Editing a nanobody against a YozE family protein

The target is a YozE family protein from Paraburkholderia, possibly a single domain of it: MSVNMVISFQTWIRTQTERDDPVGRLARDVSVDDRAPEGIWKANWLDYLMLRNASLVAMAAFEEAWREYRVLFLDKYR

The starting nanobody, numbered sequentially and not by an antibody scheme: QVQLQESGGGLVQPGGSLTLSCAASGYTSSLYESGWFRQAPGKENEGVAAINLRSGSTTYADSVKGRFTISRDNAKDTVYLRMNSLKPEDTAIYYCASLPRASVGDFLEVYWGQGTQVTVSS

The predicted pose of the binder on its target:
């Protein structure tokens, strides 16, 4: 039996709005959108960004943000 | 509160099929979303597929779209991952994860199974 208390990507990215880089820009854009995914699944975020017609720069920023998020919260469990 | 048990892993040849099961027990009425992660040695944990237990809506990693199907059986509190056209790169330990809708403050309670090995070998 295993349970983890984790922050969702949405919660984490909303703490990144002060960054002066593409991740910060992404954070500011998604923080004002109540359609942002709530769970722990990367694919939900990819679908969401596709529906918003995210640019290649925005998609790259998302990939970097997700990698940082996983190191902090999800990759601790195997 | 909630316990998850995976089953259905094993050894299969490339092109083969397997179906994984994730049986939930305990306080399962709180669960909102369920899905599968996988991890191969030396690689990052990858979310494979997820299903919203209320709506039935599904999502898939690009690496498995068209080959894997996630589904649920509400009467059995069980989620399935049907894996077709298996490739060596699908080799991993597959973990079931489930979570309730409600957060605890800023945190989500994520329940994990213990994992089931899938090995795809020529």
């Amino acid at each position: 039996m295993s349970v983890n208390m984790v922050i969702s990507f949405q919660t984490w990215i909303r703490t990144q709005t002060e960054r002066d880089d593409p991740v910060g820009r992404l954070a500011r854009d998604v923080s004002v959108d109540d359609r942002a995914p709530e769970g722990i699944w990367k694919a939900n975020w990819l679908d969401y960004l596709m529906l918003r017609n995210a640019s290649l720069v925005a998609m790259a920023a998302f990939e970097e943000a997700w990698r940082e998020y996983r190191v902090l919260f999800l990759d601790k469990y195997r | 509160q909630v316990q998850l048990q995976e089953s259905g892993g094993g050894l299969v040849q490339p092109g083969g099929s397997l179906t994984l099961s994730c049986a939930a027990s305990g306080y399962t009425s709180s669960l909102y979303e369920s899905g599968w992660f996988r991890q191969a040695p030396g690689k990052e944990n990858e979310g494979v597929a997820a299903i919203n237990l209320r709506s039935g809506s599904t999502t898939y990693a690009d690496s498995v779209k068209g080959r894997f199907t996630i589904s649920r059986d509400n009467a059995k509190d069980t989620v399935y991952l049907r894996m077709n056209s298996l490739k060596p790169e699908d080799t991993a330990i597959y973990y079931c994860a489930s979570l309730p809708r409600a957060s605890v403050g800023d945190f989500l309670e994520v329940y994990w199974g213990q994992g089931t090995q899938v090995t795809v070998s020529s």

All structures and outcomes here are computed, so every statement about binding is a prediction, not a measurement.

Trial 1 makes A97L and V104P in CDR3, and the modelled interaction gets weaker. Ala97 only grazes target Trp41, and leucine instead grazes Ile40 and Phe73. Pro104 comes loosely near target Gln10, Thr11 and Glu38, where valine has no lasting contact. Meanwhile, binder Val110 loses its packing against target Ile40, so the pair seems to trade a firm hydrophobic contact for marginal ones. The starting design remains the incumbent, the best design so far.

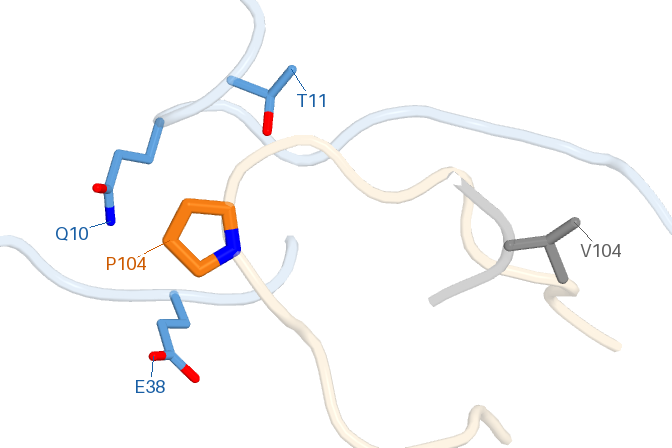
V104P near target Gln10, Thr11 and Glu38, with the old binder laid onto the new pose, the old side chain gray, the new one orange and target residues blue. In every panel, a dashed line is a polar contact in that particular model; some don't hold up in repeat predictions, and the text doesn't count them.

Trial 2 combines G35D in CDR1 with D106G in CDR3. The predicted effect is strongly negative, and the complex can no longer be modelled reliably. Gly35 lies at the edge of target Trp41, where a charged side chain may be hard to accommodate. Glycine at 106 removes the side chain that rests on target Thr11 and may loosen the loop. Either edit could be responsible.

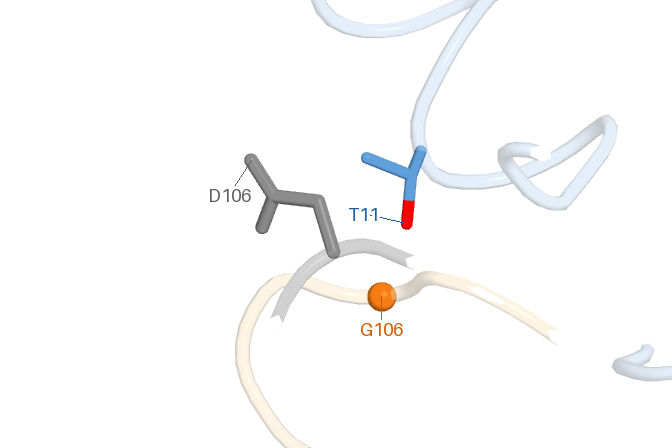
D106G beside target Thr11.

Trial 3 changes CDR3 with V104N, F107Y, L108Q and Y111N, giving a weaker modelled interaction. Tyr107 keeps phenylalanine's contacts with target Met5, Val6 and Ile7, while Asn104 only skims the target. Gln108 retains the backbone hydrogen bond to target Val6 but loses leucine's packing against Ser8, and Asn111 gives up most of tyrosine's contact with target Val3. The polar replacements probably cover this stretch less well, despite new contacts from binder Val110 to target Val6 and from Gly113 to target Lys76.

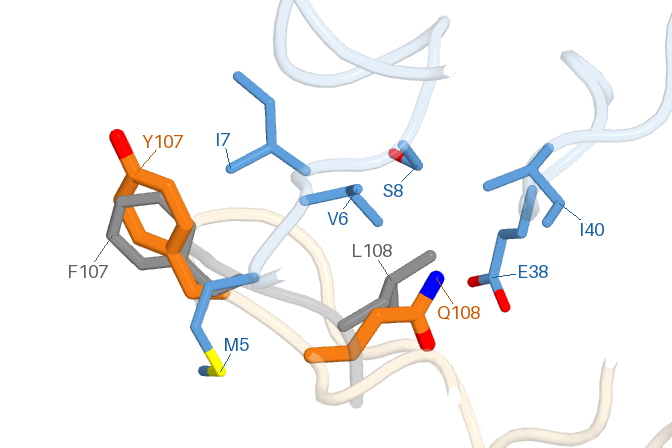
L108Q and F107Y with target Met5, Val6, Ile7 and Ser8.

In trial 4, the CDR3 edits F107L and V110Q make the modelled interaction much weaker, leaving no dependable placement. In the incumbent, Val110 pairs its backbone with target Asn4 and sets its side chain against Ile40. A longer, polar glutamine plausibly suits that hydrophobic spot poorly, though the loss of the ring at 107 cannot be judged separately.

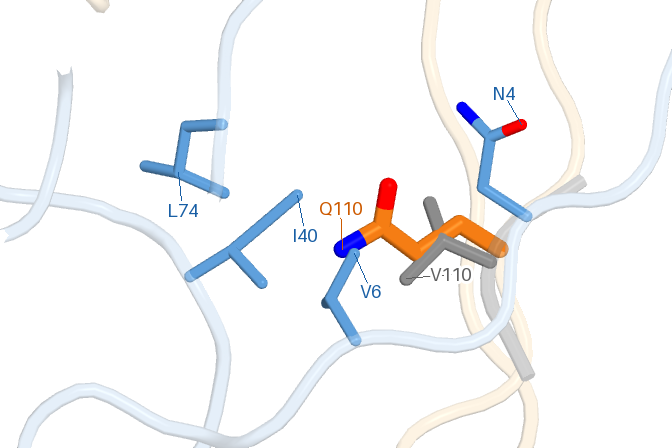
V110Q among target Asn4, Val6, Ile40 and Leu74.

Trial 5 tries D106L and L108V in CDR3, with a negative predicted effect. Aspartate sits against target Thr11, whereas Leu106 only brushes it and the nearby Val6, Ile7 and Ser8. Val108 keeps both the backbone bond to target Val6 and the contact with Ser8. The visible loss is thus at 106, where added hydrophobicity brings no closer fit, although neither edit is tested alone.

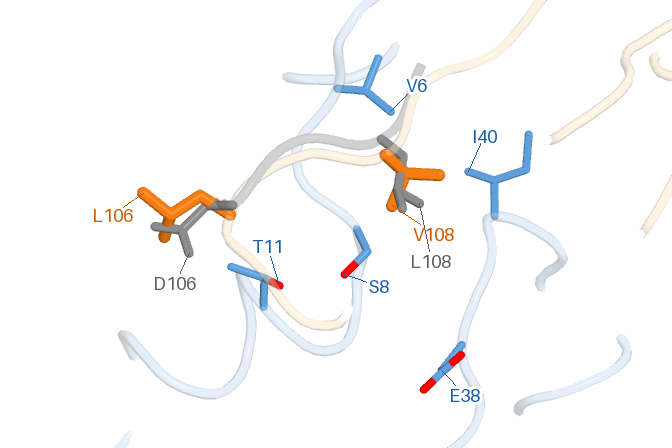
L108V and D106L near target Val6, Ser8 and Thr11.

Trial 6 introduces F107V and Y111H in CDR3, and the modelled interaction gets stronger. Val107 keeps only target Met5 from phenylalanine's former partners, and His111 makes just light contact with target Ser2 and Val3. These reduced contacts do not explain the gain, but they suggest that large aromatic side chains are dispensable here. Both edits pass into the new incumbent.

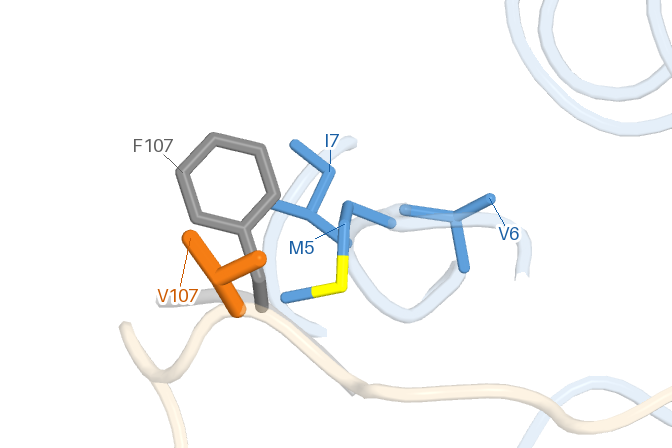
F107V alongside target Met5, Val6 and Ile7.

Trial 7 pairs G105R with E109F in CDR3. Its predicted effect is negative. The incumbent's Gly105 forms a backbone hydrogen bond to target Thr11, which disappears with arginine, and neighbouring Val104 comes away from Gln10 and Arg14 on the same target helix. Phe109 keeps target Met5 but loses glutamate's contact with Val3. Gains from binder Glu33 to target Asn44 and from Leu108 to target Gly39 apparently fail to compensate.

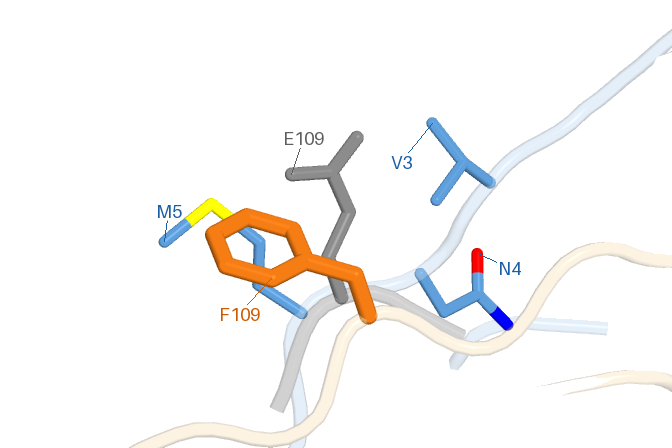
E109F beside target Val3, Asn4 and Met5.

For trial 8, A50E in CDR2 joins A97Y, E109S and H111S in CDR3. The modelled interaction becomes far weaker, with no credible bound arrangement. Ala50 lies against target Trp41, so glutamate may bury a charge beside that ring. Tyr97 adds bulk where alanine has no consistent target contact, and the serines shorten side chains along the target's N-terminal strand. The damage cannot be assigned to one edit.

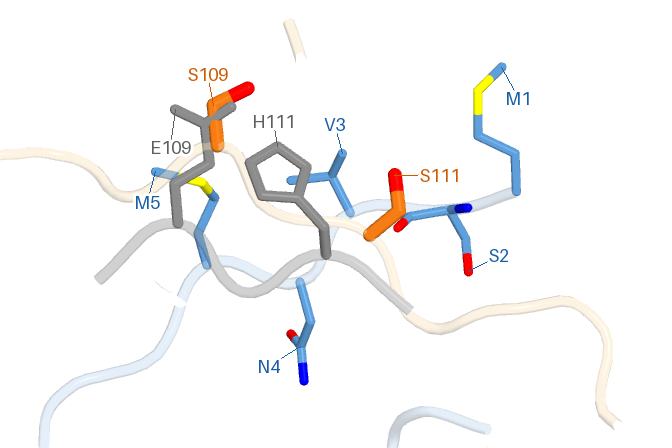
E109S and H111S along target Met1 to Met5, with the variant laid onto the earlier design's pose.

Trial 9 combines S34F in CDR1 with A50E in CDR2, and the predicted effect is heavily negative. The model cannot settle on a complex. Both binder positions border target Trp41, Ser34 loosely and Ala50 closely. Having appeared in both this trial and the previous one, Glu50 is a suspect, but a phenylalanine at 34 could also crowd the site.

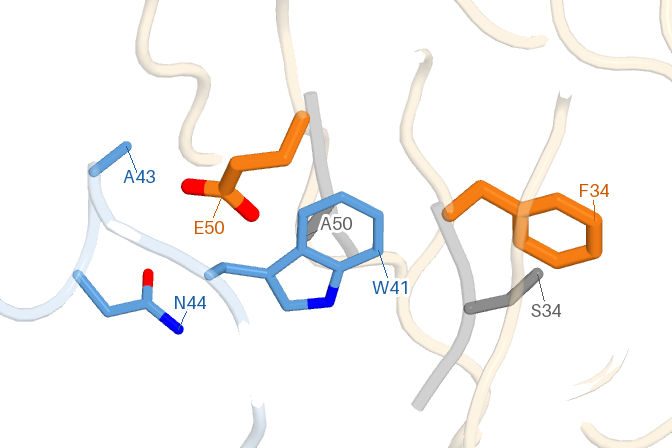
A50E and S34F near target Trp41, Ala43 and Asn44.

Trial 10 makes Y32S in CDR1 and L108R, V110Y and H111K in CDR3. A much weaker modelled interaction follows, without a trustworthy pose. Tyr32 and His111 have little or no target contact to lose. Leu108 and Val110, however, bond to the target strand through their backbones and fit against target Val6 and Ile40, respectively. A charged arginine and a bulky tyrosine may disturb that close arrangement.

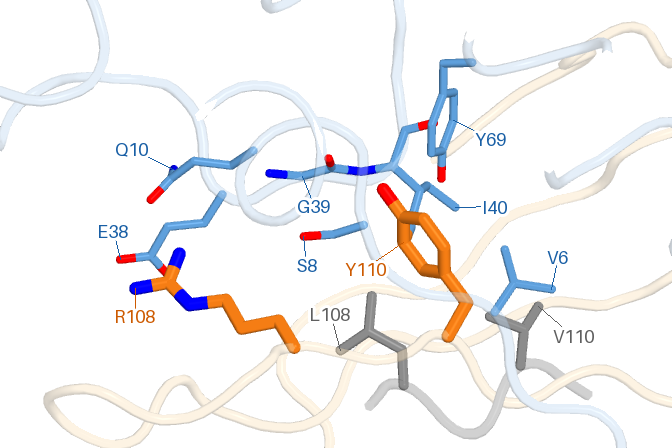
V110Y and L108R with target Val6, Ser8, Glu38 and Ile40.

Trial 11 brings T59N in CDR2 and V104I in CDR3, for a positive predicted effect. Like threonine, Asn59 lies against target Ala43 and Asn44 and hydrogen bonds to Asn44. Ile104 keeps valine's contacts with target Gln10 and Arg14, perhaps covering them better with its extra carbon. Framework Asn45 of the binder also gains a hydrogen bond to the backbone of target Leu74. The source of the benefit is uncertain, and both edits are carried forward.

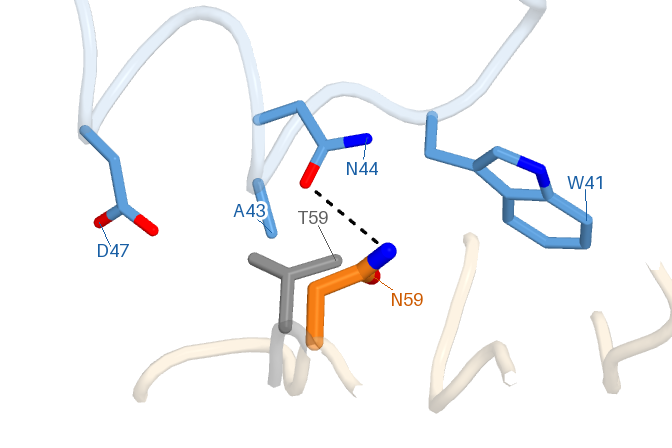
T59N with target Trp41, Ala43, Asn44 and Asp47.

With A50I in CDR2 and V110H in CDR3, trial 12 has a sharply negative predicted effect and yields no reliable complex. Isoleucine branches close to the backbone and may fit awkwardly where alanine meets target Trp41. Histidine puts a polar ring at the position whose backbone pairs with target Asn4. As in the earlier replacements of Val110, an accompanying edit clouds the cause.

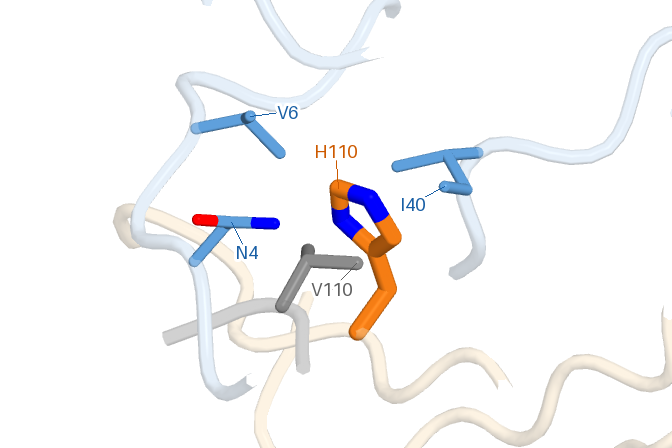
V110H near target Asn4, Val6 and Ile40.

Trial 13 tests S103D and G105S in CDR3, and the modelled interaction weakens. Ser103 brushes target Thr11 and Glu38, but aspartate holds no contact, possibly because Glu38 repels it. Ser105 loses glycine's backbone bond to Thr11. Binder Ile104 also leaves target Gln10 and Arg14, and Asn59 loses packing against target Asn44, losses that seem to outweigh a new contact from Leu108 to target Ser8.

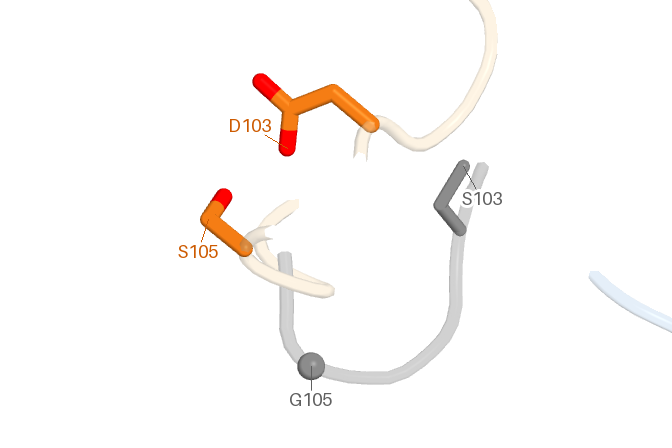
S103D and G105S, with the old binder laid onto the new pose and no target residue close enough to draw.

Trial 14 couples A102F with G105S in CDR3. Here too the predicted effect is negative. Ala102 nestles against target Glu38, while the larger phenylalanine finds no stable partner. Ser105 only grazes target Thr11, and binder Ile104 loses target Arg14. Every replacement of Gly105 has now lost the Thr11 bond, suggesting that this turn needs glycine's small size or backbone freedom.

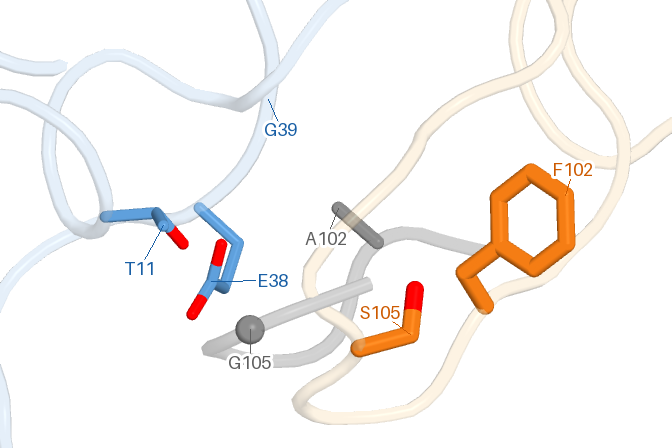
A102F and G105S near target Thr11, Glu38 and Gly39.

In trial 15, L108F and V110P in CDR3 greatly weaken the modelled interaction, and the binder's position becomes uncertain. The original residues form backbone hydrogen bonds with target Val6 and Asn4, respectively. Proline has no amide hydrogen to donate and fits poorly within paired strands, so it may break this connection. Phenylalanine at 108 could add crowding.

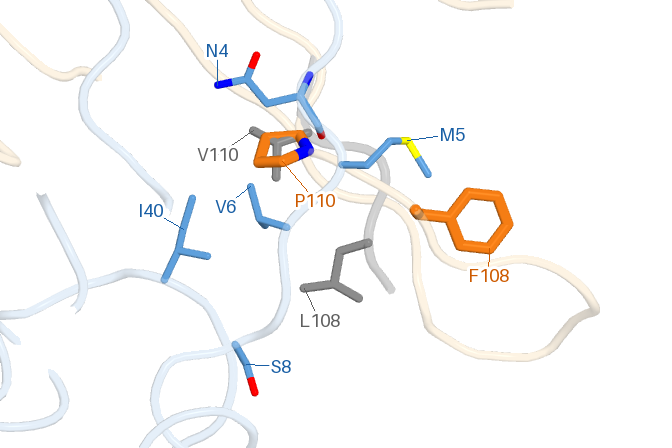
L108F and V110P by target Asn4, Val6, Ser8 and Ile40, with the variant laid onto the earlier design's pose.

Trial 16 edits CDR3 with A102Y, I104N, D106T and L108V. The predicted effect is large and negative. Tyr102 reaches target Gly39 as well as Glu38, and Thr106 gains a backbone bond to target Thr11. However, Asn104 retains only a faint touch on target Gln10 and Arg14, and Val108 keeps its backbone bond to target Val6 without leucine's packing there. Binder framework residues Phe37 and Asn45 also lose their contacts with target Leu74. The new contacts seem a poor exchange for these losses.

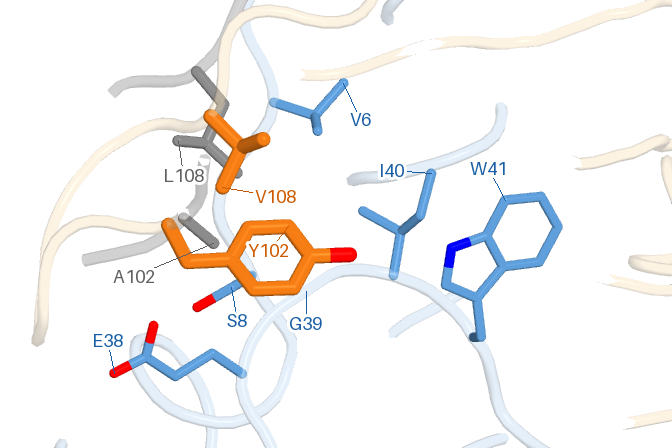
L108V and A102Y with target Val6, Ser8, Glu38 and Gly39.

Trial 17 combines A50M in CDR2 with L99Y, V107M and L108I in CDR3, and the modelled interaction strengthens. Met50 preserves the contact with target Trp41, perhaps because an unbranched, uncharged chain can adapt to the ring. Tyr99 keeps leucine's packing against target Ile40 and adds a hydrogen bond to Trp41. Met107 extends beyond target Met5 to Val6 and Ile7, while Ile108 keeps its hold on Val6 and adds Ser8.

Elsewhere, binder Asn59 gains hydrogen bonds to target Asp47 and the Ala43 backbone but loses packing against Asn44. Binder Glu33 loses its hydrogen bond to target Trp41, and Phe37 its contact with target Leu74. The credit belongs to the set, and all four edits enter the incumbent.

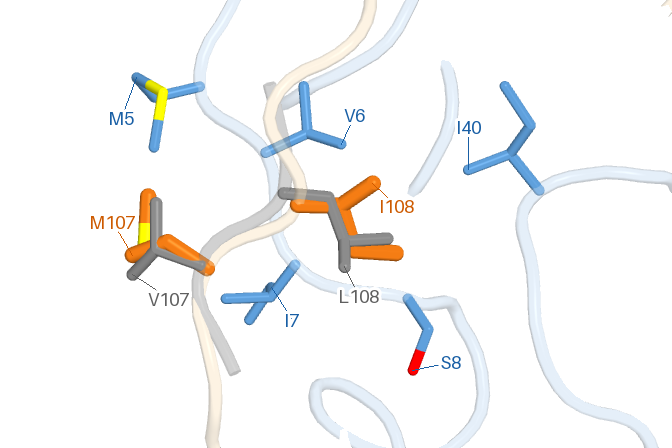
L108I and V107M against target Met5, Val6, Ile7, Ser8 and Ile40.

Trial 18 tries E33W in CDR1 and E109H in CDR3. The modelled interaction is far weaker, and no convincing complex emerges. Glu33 now only skims target Gly39 and Trp41, but there may be no room for tryptophan. Glu109 lies across target Val3 and Met5, presumably using the nonpolar stem of its side chain, which histidine may mimic poorly.

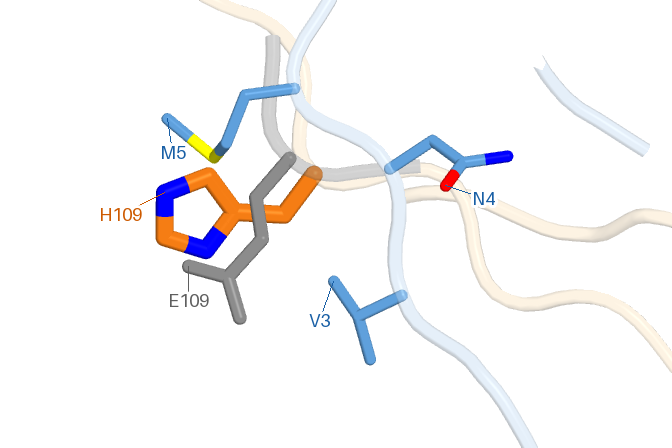
E109H beside target Val3, Asn4 and Met5.

Trial 19 makes E33P in CDR1 and Y99A in CDR3, with a strongly negative predicted effect. Pro33 loses glutamate's already light contacts. Ala99 still meets target Ile40 but cannot make tyrosine's hydrogen bond to Trp41, and binder Trp112 loses target Tyr77. This fits a useful role for Tyr99, although proline may also distort CDR1.

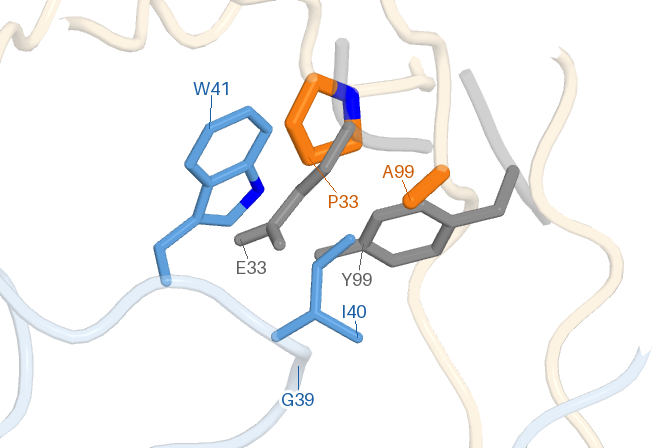
Y99A and E33P near target Gly39, Ile40 and Trp41.

The best design overall is the incumbent from trial 17, which carries A50M, T59N, L99Y, V104I, F107M, L108I and Y111H. Its modelled interaction is much stronger than that of the starting design, and its interface is predicted with confidence.

Its sequence is: QVQLQESGGGLVQPGGSLTLSCAASGYTSSLYESGWFRQAPGKENEGVAMINLRSGSTNYADSVKGRFTISRDNAKDTVYLRMNSLKPEDTAIYYCASYPRASIGDMIEVHWGQGTQVTVSS

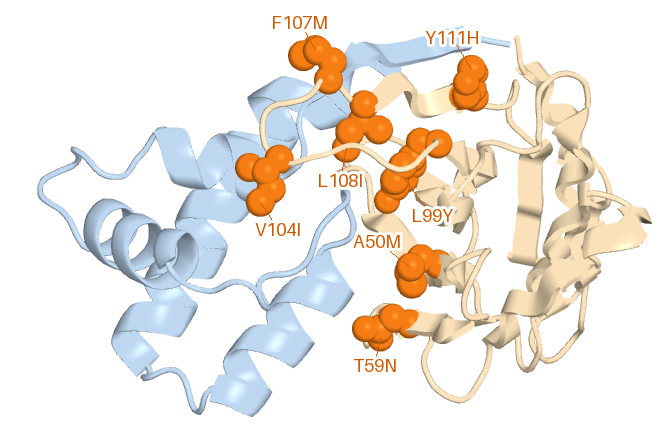
The whole final complex, with the target pale blue, the binder pale orange and side chains that differ from the start as orange spheres.

The predictions favor a binder that pairs with the target's N-terminal strand, through backbone hydrogen bonds from binder Ile108, Val110 and Trp112 to target Val6, Asn4 and Ser2. They favor aliphatic side chains along this stretch, with methionine at 107, isoleucine at 108 and valine at 110, accompanied by Glu109 and His111 against target Val3. Around target Ile40 and Trp41, the preferred combination is binder Phe37, a flexible Met50 and a Tyr99 that offers both packing and a hydrogen bond.

At the CDR3 turn, the predictions favor hydrophobic Ile104 against target Gln10 and glycine at 105 for the bond to Thr11. Polar residues complete the modelled interface: binder Asn59 hydrogen bonds to target Ala43, Asn44 and Asp47, binder Asn45 bonds to the target Leu74 backbone, and binder Glu44 and Arg101 form salt bridges with target Arg70 and Glu38, respectively.

The predictions disfavor replacing Val110 with larger polar or aromatic residues or proline, replacing Gly105, putting glutamate or isoleucine at 50, and adding new charge or large rings to CDR1 beside target Trp41. Because every trial changes several residues, these preferences are inferences from combinations, best supported where the same pattern recurs.